Scientist: The target is an EthD domain-containing protein from an uncultured Rubrobacteraceae bacterium: MTKAMFTLYRRTDMSGDQFRDYWQNTHALIAVKMPGLKKYVQNHALATEEGEPPIAGIAEVYFDSVETMQDALSSPEGEAAIADLQNFTDAEKTTTVVVDEVEVV

The starting binder is a nanobody, numbered sequentially along its chain: QVQLVETGGGLVQPGGSLKLSCAASGSKIILWNMGWYRQAPGKQRELVATMYFDGSTKSEDSVKGRFTISRDNAKNTVYLQMNSLKPEDTAVYYCNAESFLDPDVEYWGQGTQVTVSS

Folding the sequences together gives this model.
């Protein structure tokens, strides 16, 4: 199964709580509409004694193949999900990796 | 496999405006971070503006407030609106596409000349 992992950074004009709330309660409803999406996982970074971590979270989107992933991301629903990232993330800092997941246990 | 073709360059007086276009083929621009660069005679190519894959934008300090990057996903085209042009803006302007899924993959257009002169 093919997975893309998005390392997300919070916009400087948002609090950590605003970022987490928007991602979980607003963005998620948009993202899950992508065609062929098999699984969507949000990894919310935990705040520490030093405050909000530099990486705010990691999004994981699962598809059957790279081709299915590219079709989904370029669909109208994919375009909406991608465009919505600008409402809570800093795209300049966002990094992406496409991986082949190996479950060891 | 991706081709980028810039148009819209030309000669303009100081204070004037131009709009550059970068038509892409071979892939949808929503899968790329799109950029405009420029290279003045005798200088190194420098970044001017970026359209990130999510539609957010950044204009560099030297052109902030004067140049605006935009896109039309249906036409698969990225634009650079250039206002309040100065002689210092004279350069060849290049379109760039960098894959956000594989950052080692990028493409360049052949460039379009912009000349700001009285």
């Amino acid at each position: 199964m093919t997975k893309a992992m998005f390392t997300l950074y919070r916009r400087t004009d948002m609090s950590g709580d605003q970022f987490r709330d928007y991602w979980q309660n607003t963005h998620a409803l948009i993202a899950v509409k992508m065609p062929g999406l098999k699984k969507y996982v949000q990894n919310h970074a935990l705040a520490t004694e030093e405050g909000e971590p530099p990486i705010a979270g990691i999004a994981e989107v699962y598809f059957d193949s790279v081709e299915t992933m590219q079709d989904a991301l370029s669909s109208p629903e994919g375009e909406a999900a991608i465009a919505d990232l600008q409402n809570f993330t800093d795209a300049e800092k966002t990094t992406t990796v496409v991986v082949d997941e190996v479950e060891v246990v | 496999q991706v081709q980028l073709v810039e148009t819209g360059g030309g000669l303009v007086q100081p204070g004037g405006s131009l709009k550059l276009s970068c038509a892409a083929s071979g892939s949808k621009i929503i899968l790329w971070n799109m950029g405009w660069y420029r290279q003045a005679p005798g200088k190194q190519r420098e970044l001017v503006a970026t359209m990130y894959f999510d539609g957010s934008t950044k204009s560099e300090d030297s052109v902030k407030g004067r140049f605006t990057i935009s896109r039309d996903n249906a036409k698969n085209t990225v634009y650079l609106q250039m206002n309040s042009l100065k002689p210092e803006d004279t350069a060849v302007y290049y379109c760039n596409a960098e894959s956000f899924l594989d950052p080692d993959v990028e493409y360049w257009g052949q460039g379009t000349q912009v000349t700001v002169s009285s």

Colleague: Every structure and outcome here is a computed prediction, not a laboratory measurement.

Scientist: In what direction, if any, would the binder mutations L31S+G55R move binding?

Colleague: Sharply downward, by prediction. In CDR1, L31 rests against target L73, while G55 in CDR2 grazes target Q86. The candidate has no reliable pose, but serine plausibly gives up a hydrophobic contact while arginine crowds the loop.

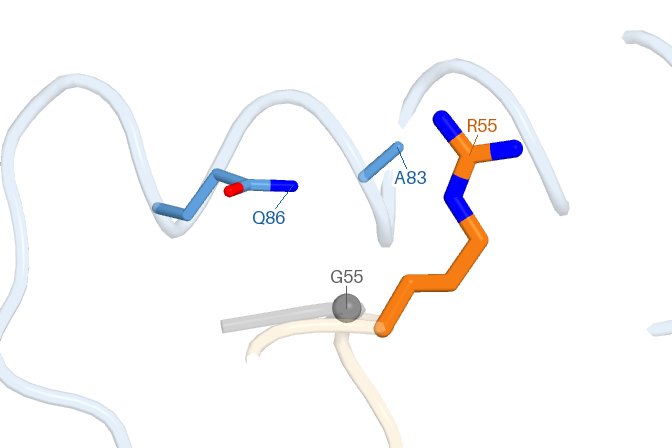
G55R is shown near target A83 and Q86, with the old residue gray, the new one orange and target residues blue. Only one of the repeated predictions is pictured each time, with dashes for its possible hydrogen bonds; the description keeps to bonds found in a majority of the models.

Scientist: True or false: I30K+D54F would boost affinity.

Colleague: False; predicted affinity plunges, and the binder cannot be placed confidently. I30 originally lies against target S74, E79 and I82. D54 touches target I82 and hydrogen-bonds with target Q86. Phenylalanine cannot reproduce aspartate's side-chain bond, though the lysine may also hurt.

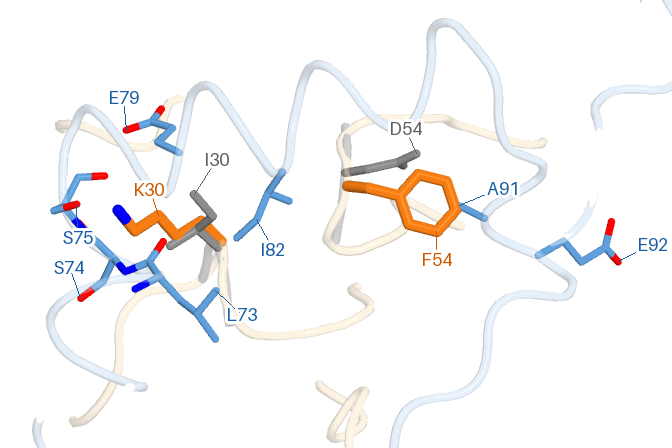
I30K+D54F is overlaid on the earlier pose, near target S74, E79 and I82.

Scientist: Should I prioritize L31F+D54P?

Colleague: No; expected binding falls steeply, leaving no trustworthy pose. Proline lacks both a backbone NH and a carboxylate, so it probably disrupts the bonding to target Q86. Phenylalanine may also fit poorly where leucine meets target L73.

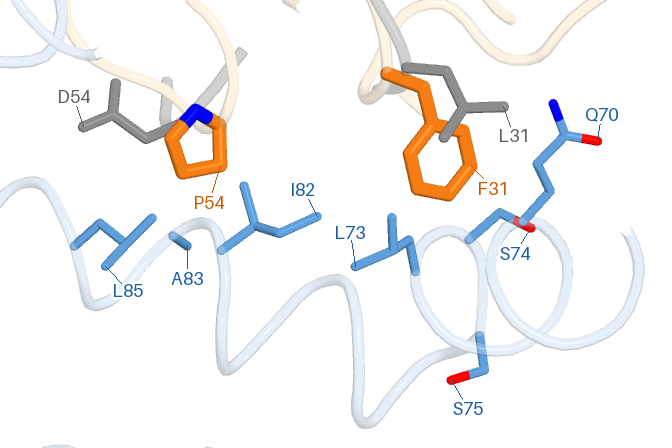
L31F+D54P is overlaid on the earlier pose, near target L73, I82 and L85.

Scientist: Which way would F53M+D54E move binding?

Colleague: Far downward, in the prediction. F53 in CDR2 occupies a largely hydrophobic patch of target F6, I82, L85 and T94. The new contacts are uncertain, but methionine loses the flat ring, and glutamate may overshoot the bond to target Q86.

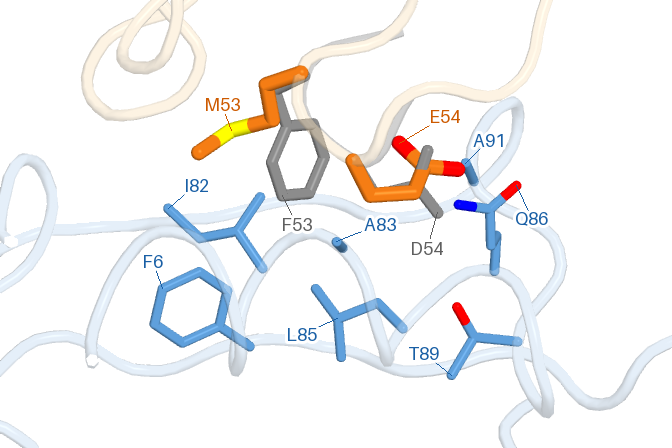
F53M+D54E appears with target F6, I82, L85 and Q86.

Scientist: True or false: Y52K+K58N would raise affinity.

Colleague: False; modelled affinity drops greatly, with no dependable pose. In the starting CDR2, Y52 leans on target A91 and E92, and K58 forms a salt bridge with that glutamate. Asparagine removes the charge, and lysine at 52 apparently cannot compensate.

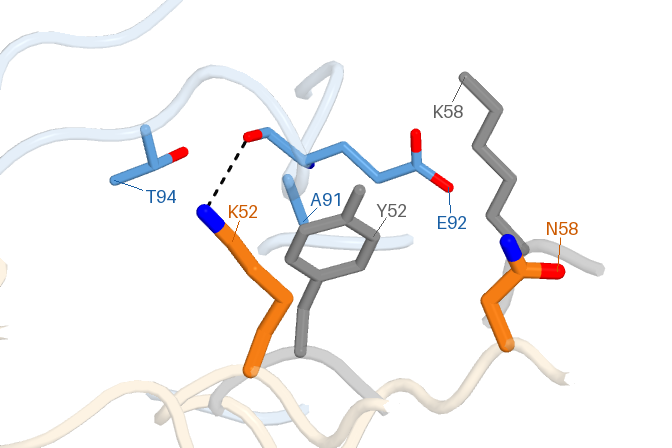
Y52K+K58N appears with target A91, E92 and T94.

Scientist: Is I30S+F53G worth prioritizing?

Colleague: No; predicted binding is much weaker, and the placement is unresolved. Both original side chains touch target I82, so shrinking them together probably strips away hydrophobic packing along that helix.

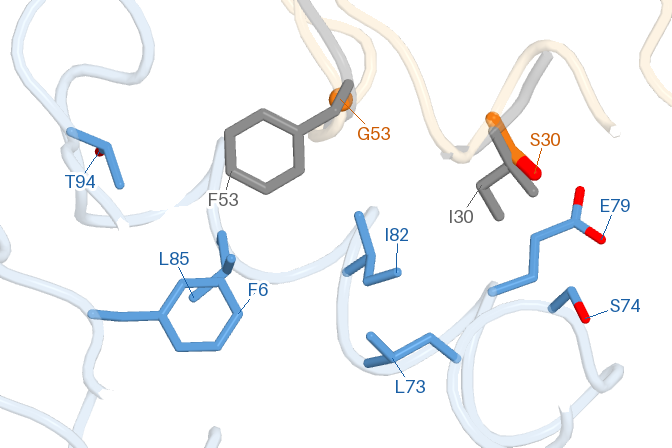
I30S+F53G is overlaid on the earlier pose, near target E79, I82 and L85.

Scientist: Where would F53W+S56N take binding?

Colleague: A long way down, by prediction. S56 only brushes target Q86 and A91, whereas F53 fills the patch around target L85. Tryptophan may be too bulky, but without a credible pose or separate mutations, that remains an inference.

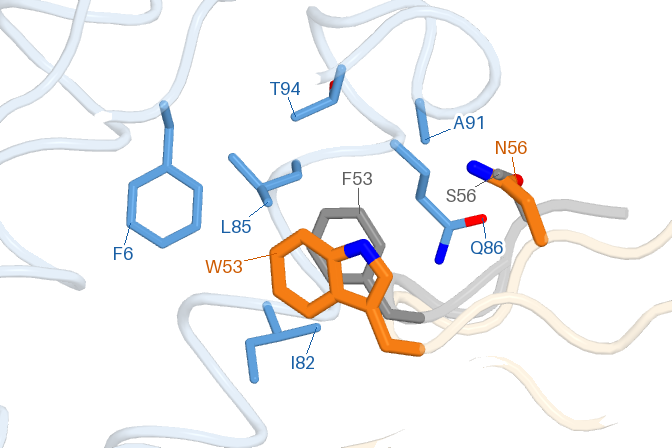
F53W+S56N appears with target I82, L85, Q86 and A91.

Scientist: True or false: Y52F+D104G would strengthen binding.

Colleague: True, predicted affinity rises. F52 keeps tyrosine's contacts with target A91 and E92, suggesting the hydroxyl is dispensable, and F53 gains target A91. Position 104 in CDR3 has no stable contact before or after. Neither mutation can take sole credit, and both enter the template, the best design so far.

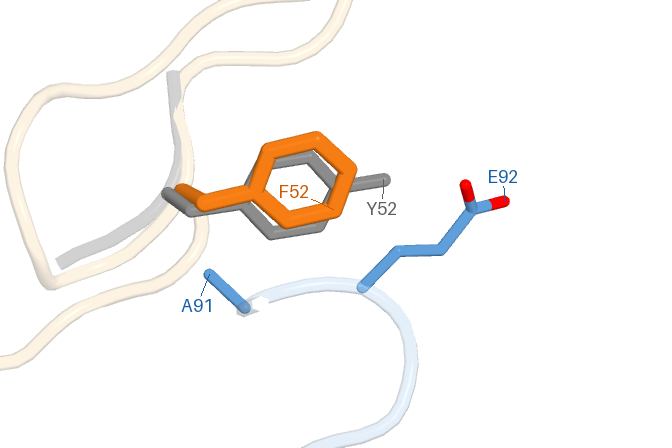
Y52F appears with target A91 and E92.

Scientist: Should I prioritize F53M+F100H on that template?

Colleague: No; computed binding falls heavily, with no convincing pose. In the template, F53 meets target I82, L85, A91 and T94, and F100 in CDR3 meets target T96. Flexible methionine and more polar histidine may cover those surfaces less well.

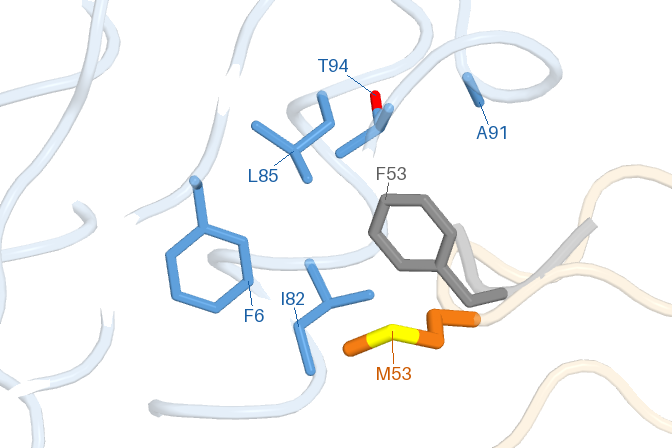
F53M appears with target I82, L85, A91 and T94.

Scientist: In what direction would F52G+F100I move binding?

Colleague: Steeply downward, by prediction. I100 still reaches target T96, but G52 loses target A91 and E92, and D54 loses its packing and side-chain bond with target Q86. New CDR1 contacts, including a salt bridge from K28 to target D71, don't make up for it. The ring at 52 may help position CDR2.

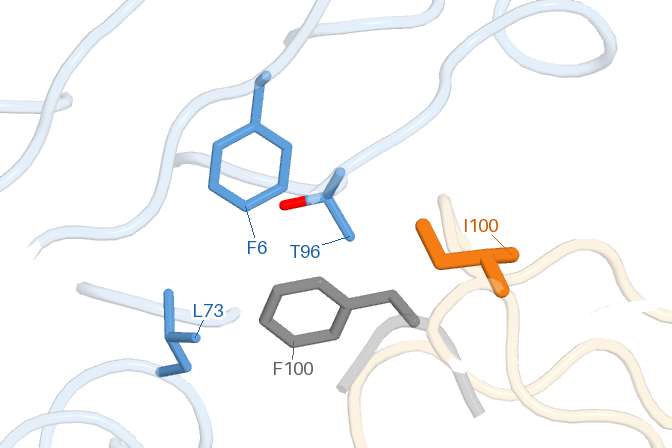
F100I appears with target F6, L73 and T96.

Scientist: True or false: F53R+D54T would boost affinity.

Colleague: False; expected affinity declines. Charged R53 only skims the patch phenylalanine fills, and T54 trades the bonds to target Q86 for packing against target L85, A91 and T94. CDR1 gains contacts, but K58 loses its salt bridge to target E92, suggesting the binder shifts.

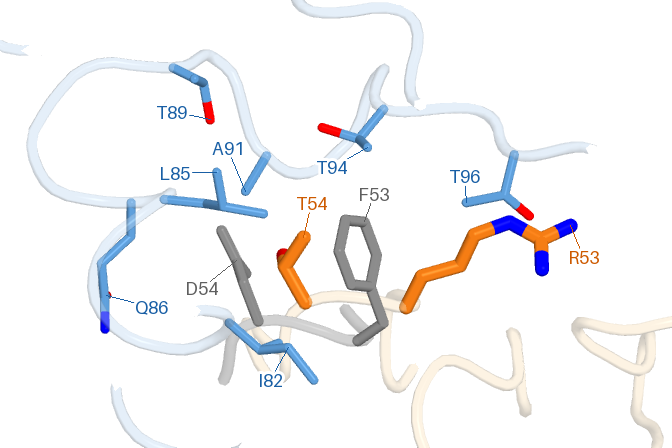
F53R+D54T appears with target I82, L85, Q86 and T94.

Scientist: Does W32Y+E98Q deserve priority?

Colleague: Yes; predicted binding improves, and both mutations join the template. One shrinks a CDR1 aromatic and the other removes a CDR3 charge. Neither position steadily touches the target before or after, and F53 loses target A91, so the contacts don't explain the gain.

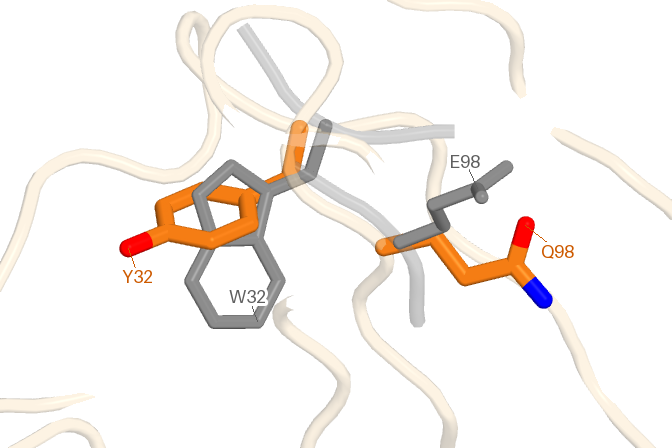
W32Y+E98Q is shown with no target residue close enough to draw.

Scientist: Which way would Y32K+F52Y move binding?

Colleague: Downward, in the prediction. Y52 retains target A91 and E92, and position 32 still has no stable contact. However, K28 and I30 lose target S74, and I30 also loses target I82. Lysine may unsettle CDR1, though the restored hydroxyl could contribute.

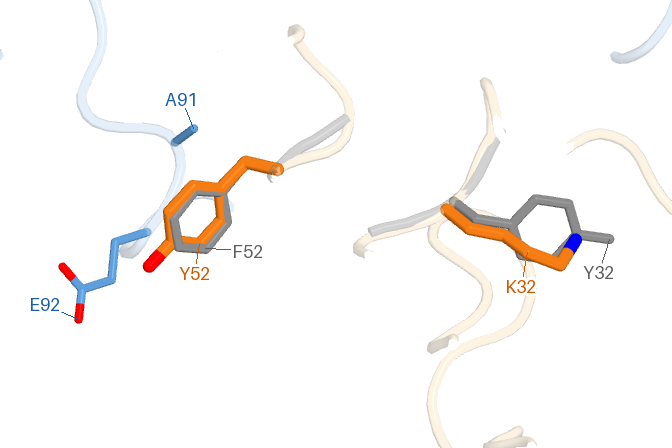
Y32K+F52Y appears with target A91 and E92.

Scientist: True or false: F52Y+D54V would increase affinity.

Colleague: False; modelled affinity drops sharply. V54 nestles against the target helix and keeps its backbone hydrogen bond to target Q86, but lacks aspartate's bond to that residue's backbone. Y52 loses target A91, and F53 loses target L85. Hydrophobic packing seems a poor substitute for that polar bond.

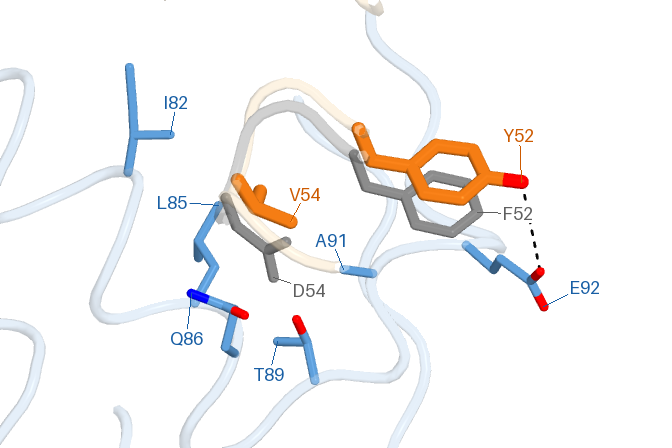
F52Y+D54V appears with target I82, L85, Q86 and E92.

Scientist: Should I prioritize G55A+P103E?

Colleague: No; predicted binding falls. A55 grazes target Q86 just as glycine does, while E103 in CDR3 loses proline's faint touch on target T96. Those contacts explain little; replacing glycine and proline may alter the loops' preferred shapes.

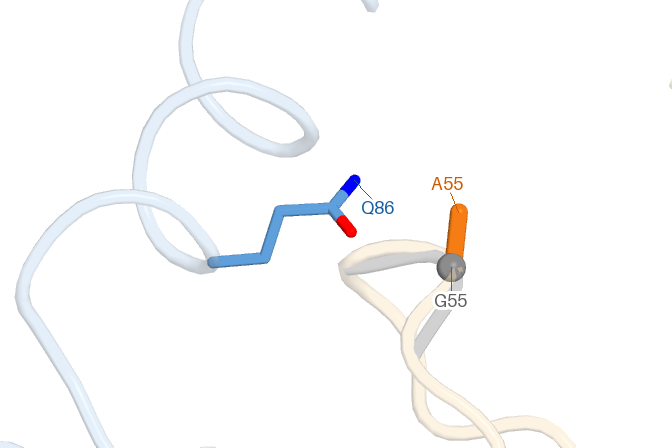
G55A appears with target Q86.

Scientist: Where would G55K+S56G take binding?

Colleague: Far downward, by prediction. K55 gains packing against target A83 and Q86, but G56 loses serine's contact with target Q86. D54 also loses target I82 and its hydrogen bonds to target Q86. Glycine at 55 may permit the turn that aligns those bonds.

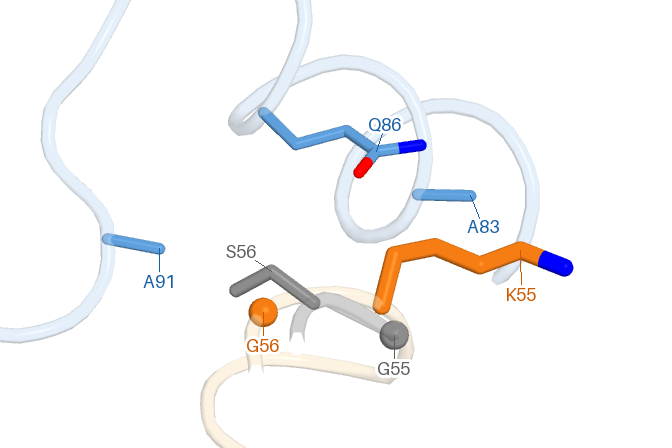
G55K+S56G appears with target A83, Q86 and A91.

Scientist: Which candidate is best overall?

Colleague: The one carrying W32Y+Y52F+E98Q+D104G, which has a confidently modelled interface and is predicted to bind far better than the start: QVQLVETGGGLVQPGGSLKLSCAASGSKIILYNMGWYRQAPGKQRELVATMFFDGSTKSEDSVKGRFTISRDNAKNTVYLQMNSLKPEDTAVYYCNAQSFLDPGVEYWGQGTQVTVSS

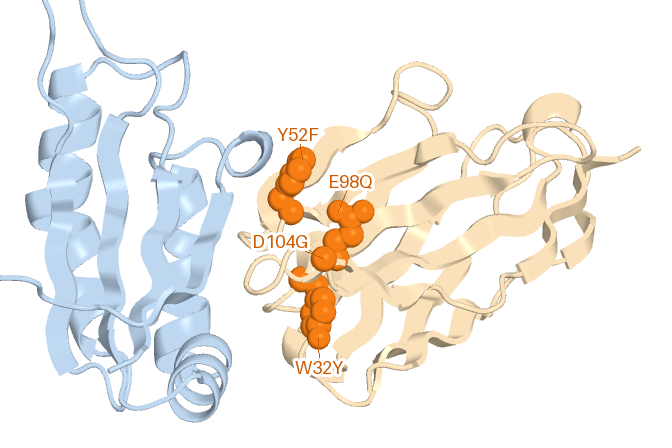
The whole final complex shows the target pale blue, the binder pale orange and the side chains that differ from the start as orange spheres.

Scientist: What does this target want from a binder?

Colleague: The predictions favor a CDR2 fitted closely to the target helix bearing I82, L85 and Q86. That means phenylalanine at 53 for the hydrophobic patch and aspartate at 54 for hydrogen bonds to target Q86, followed by G55 and S56. They also favor a ring at 52, preferably phenylalanine, against target A91 and E92, and positively charged K58 opposite that glutamate.

Around this core, hydrophobic I30, L31, F100 and L101 cover a surface that includes target I82, L73, F6 and V98. Mutations come in pairs throughout, so individual preferences are inferred. Still, every candidate replacing F53, D54 or G55 fares worse in prediction, even when it adds contacts. The predictions favor leaving those alone, and making conservative changes at the interface or changes just outside it.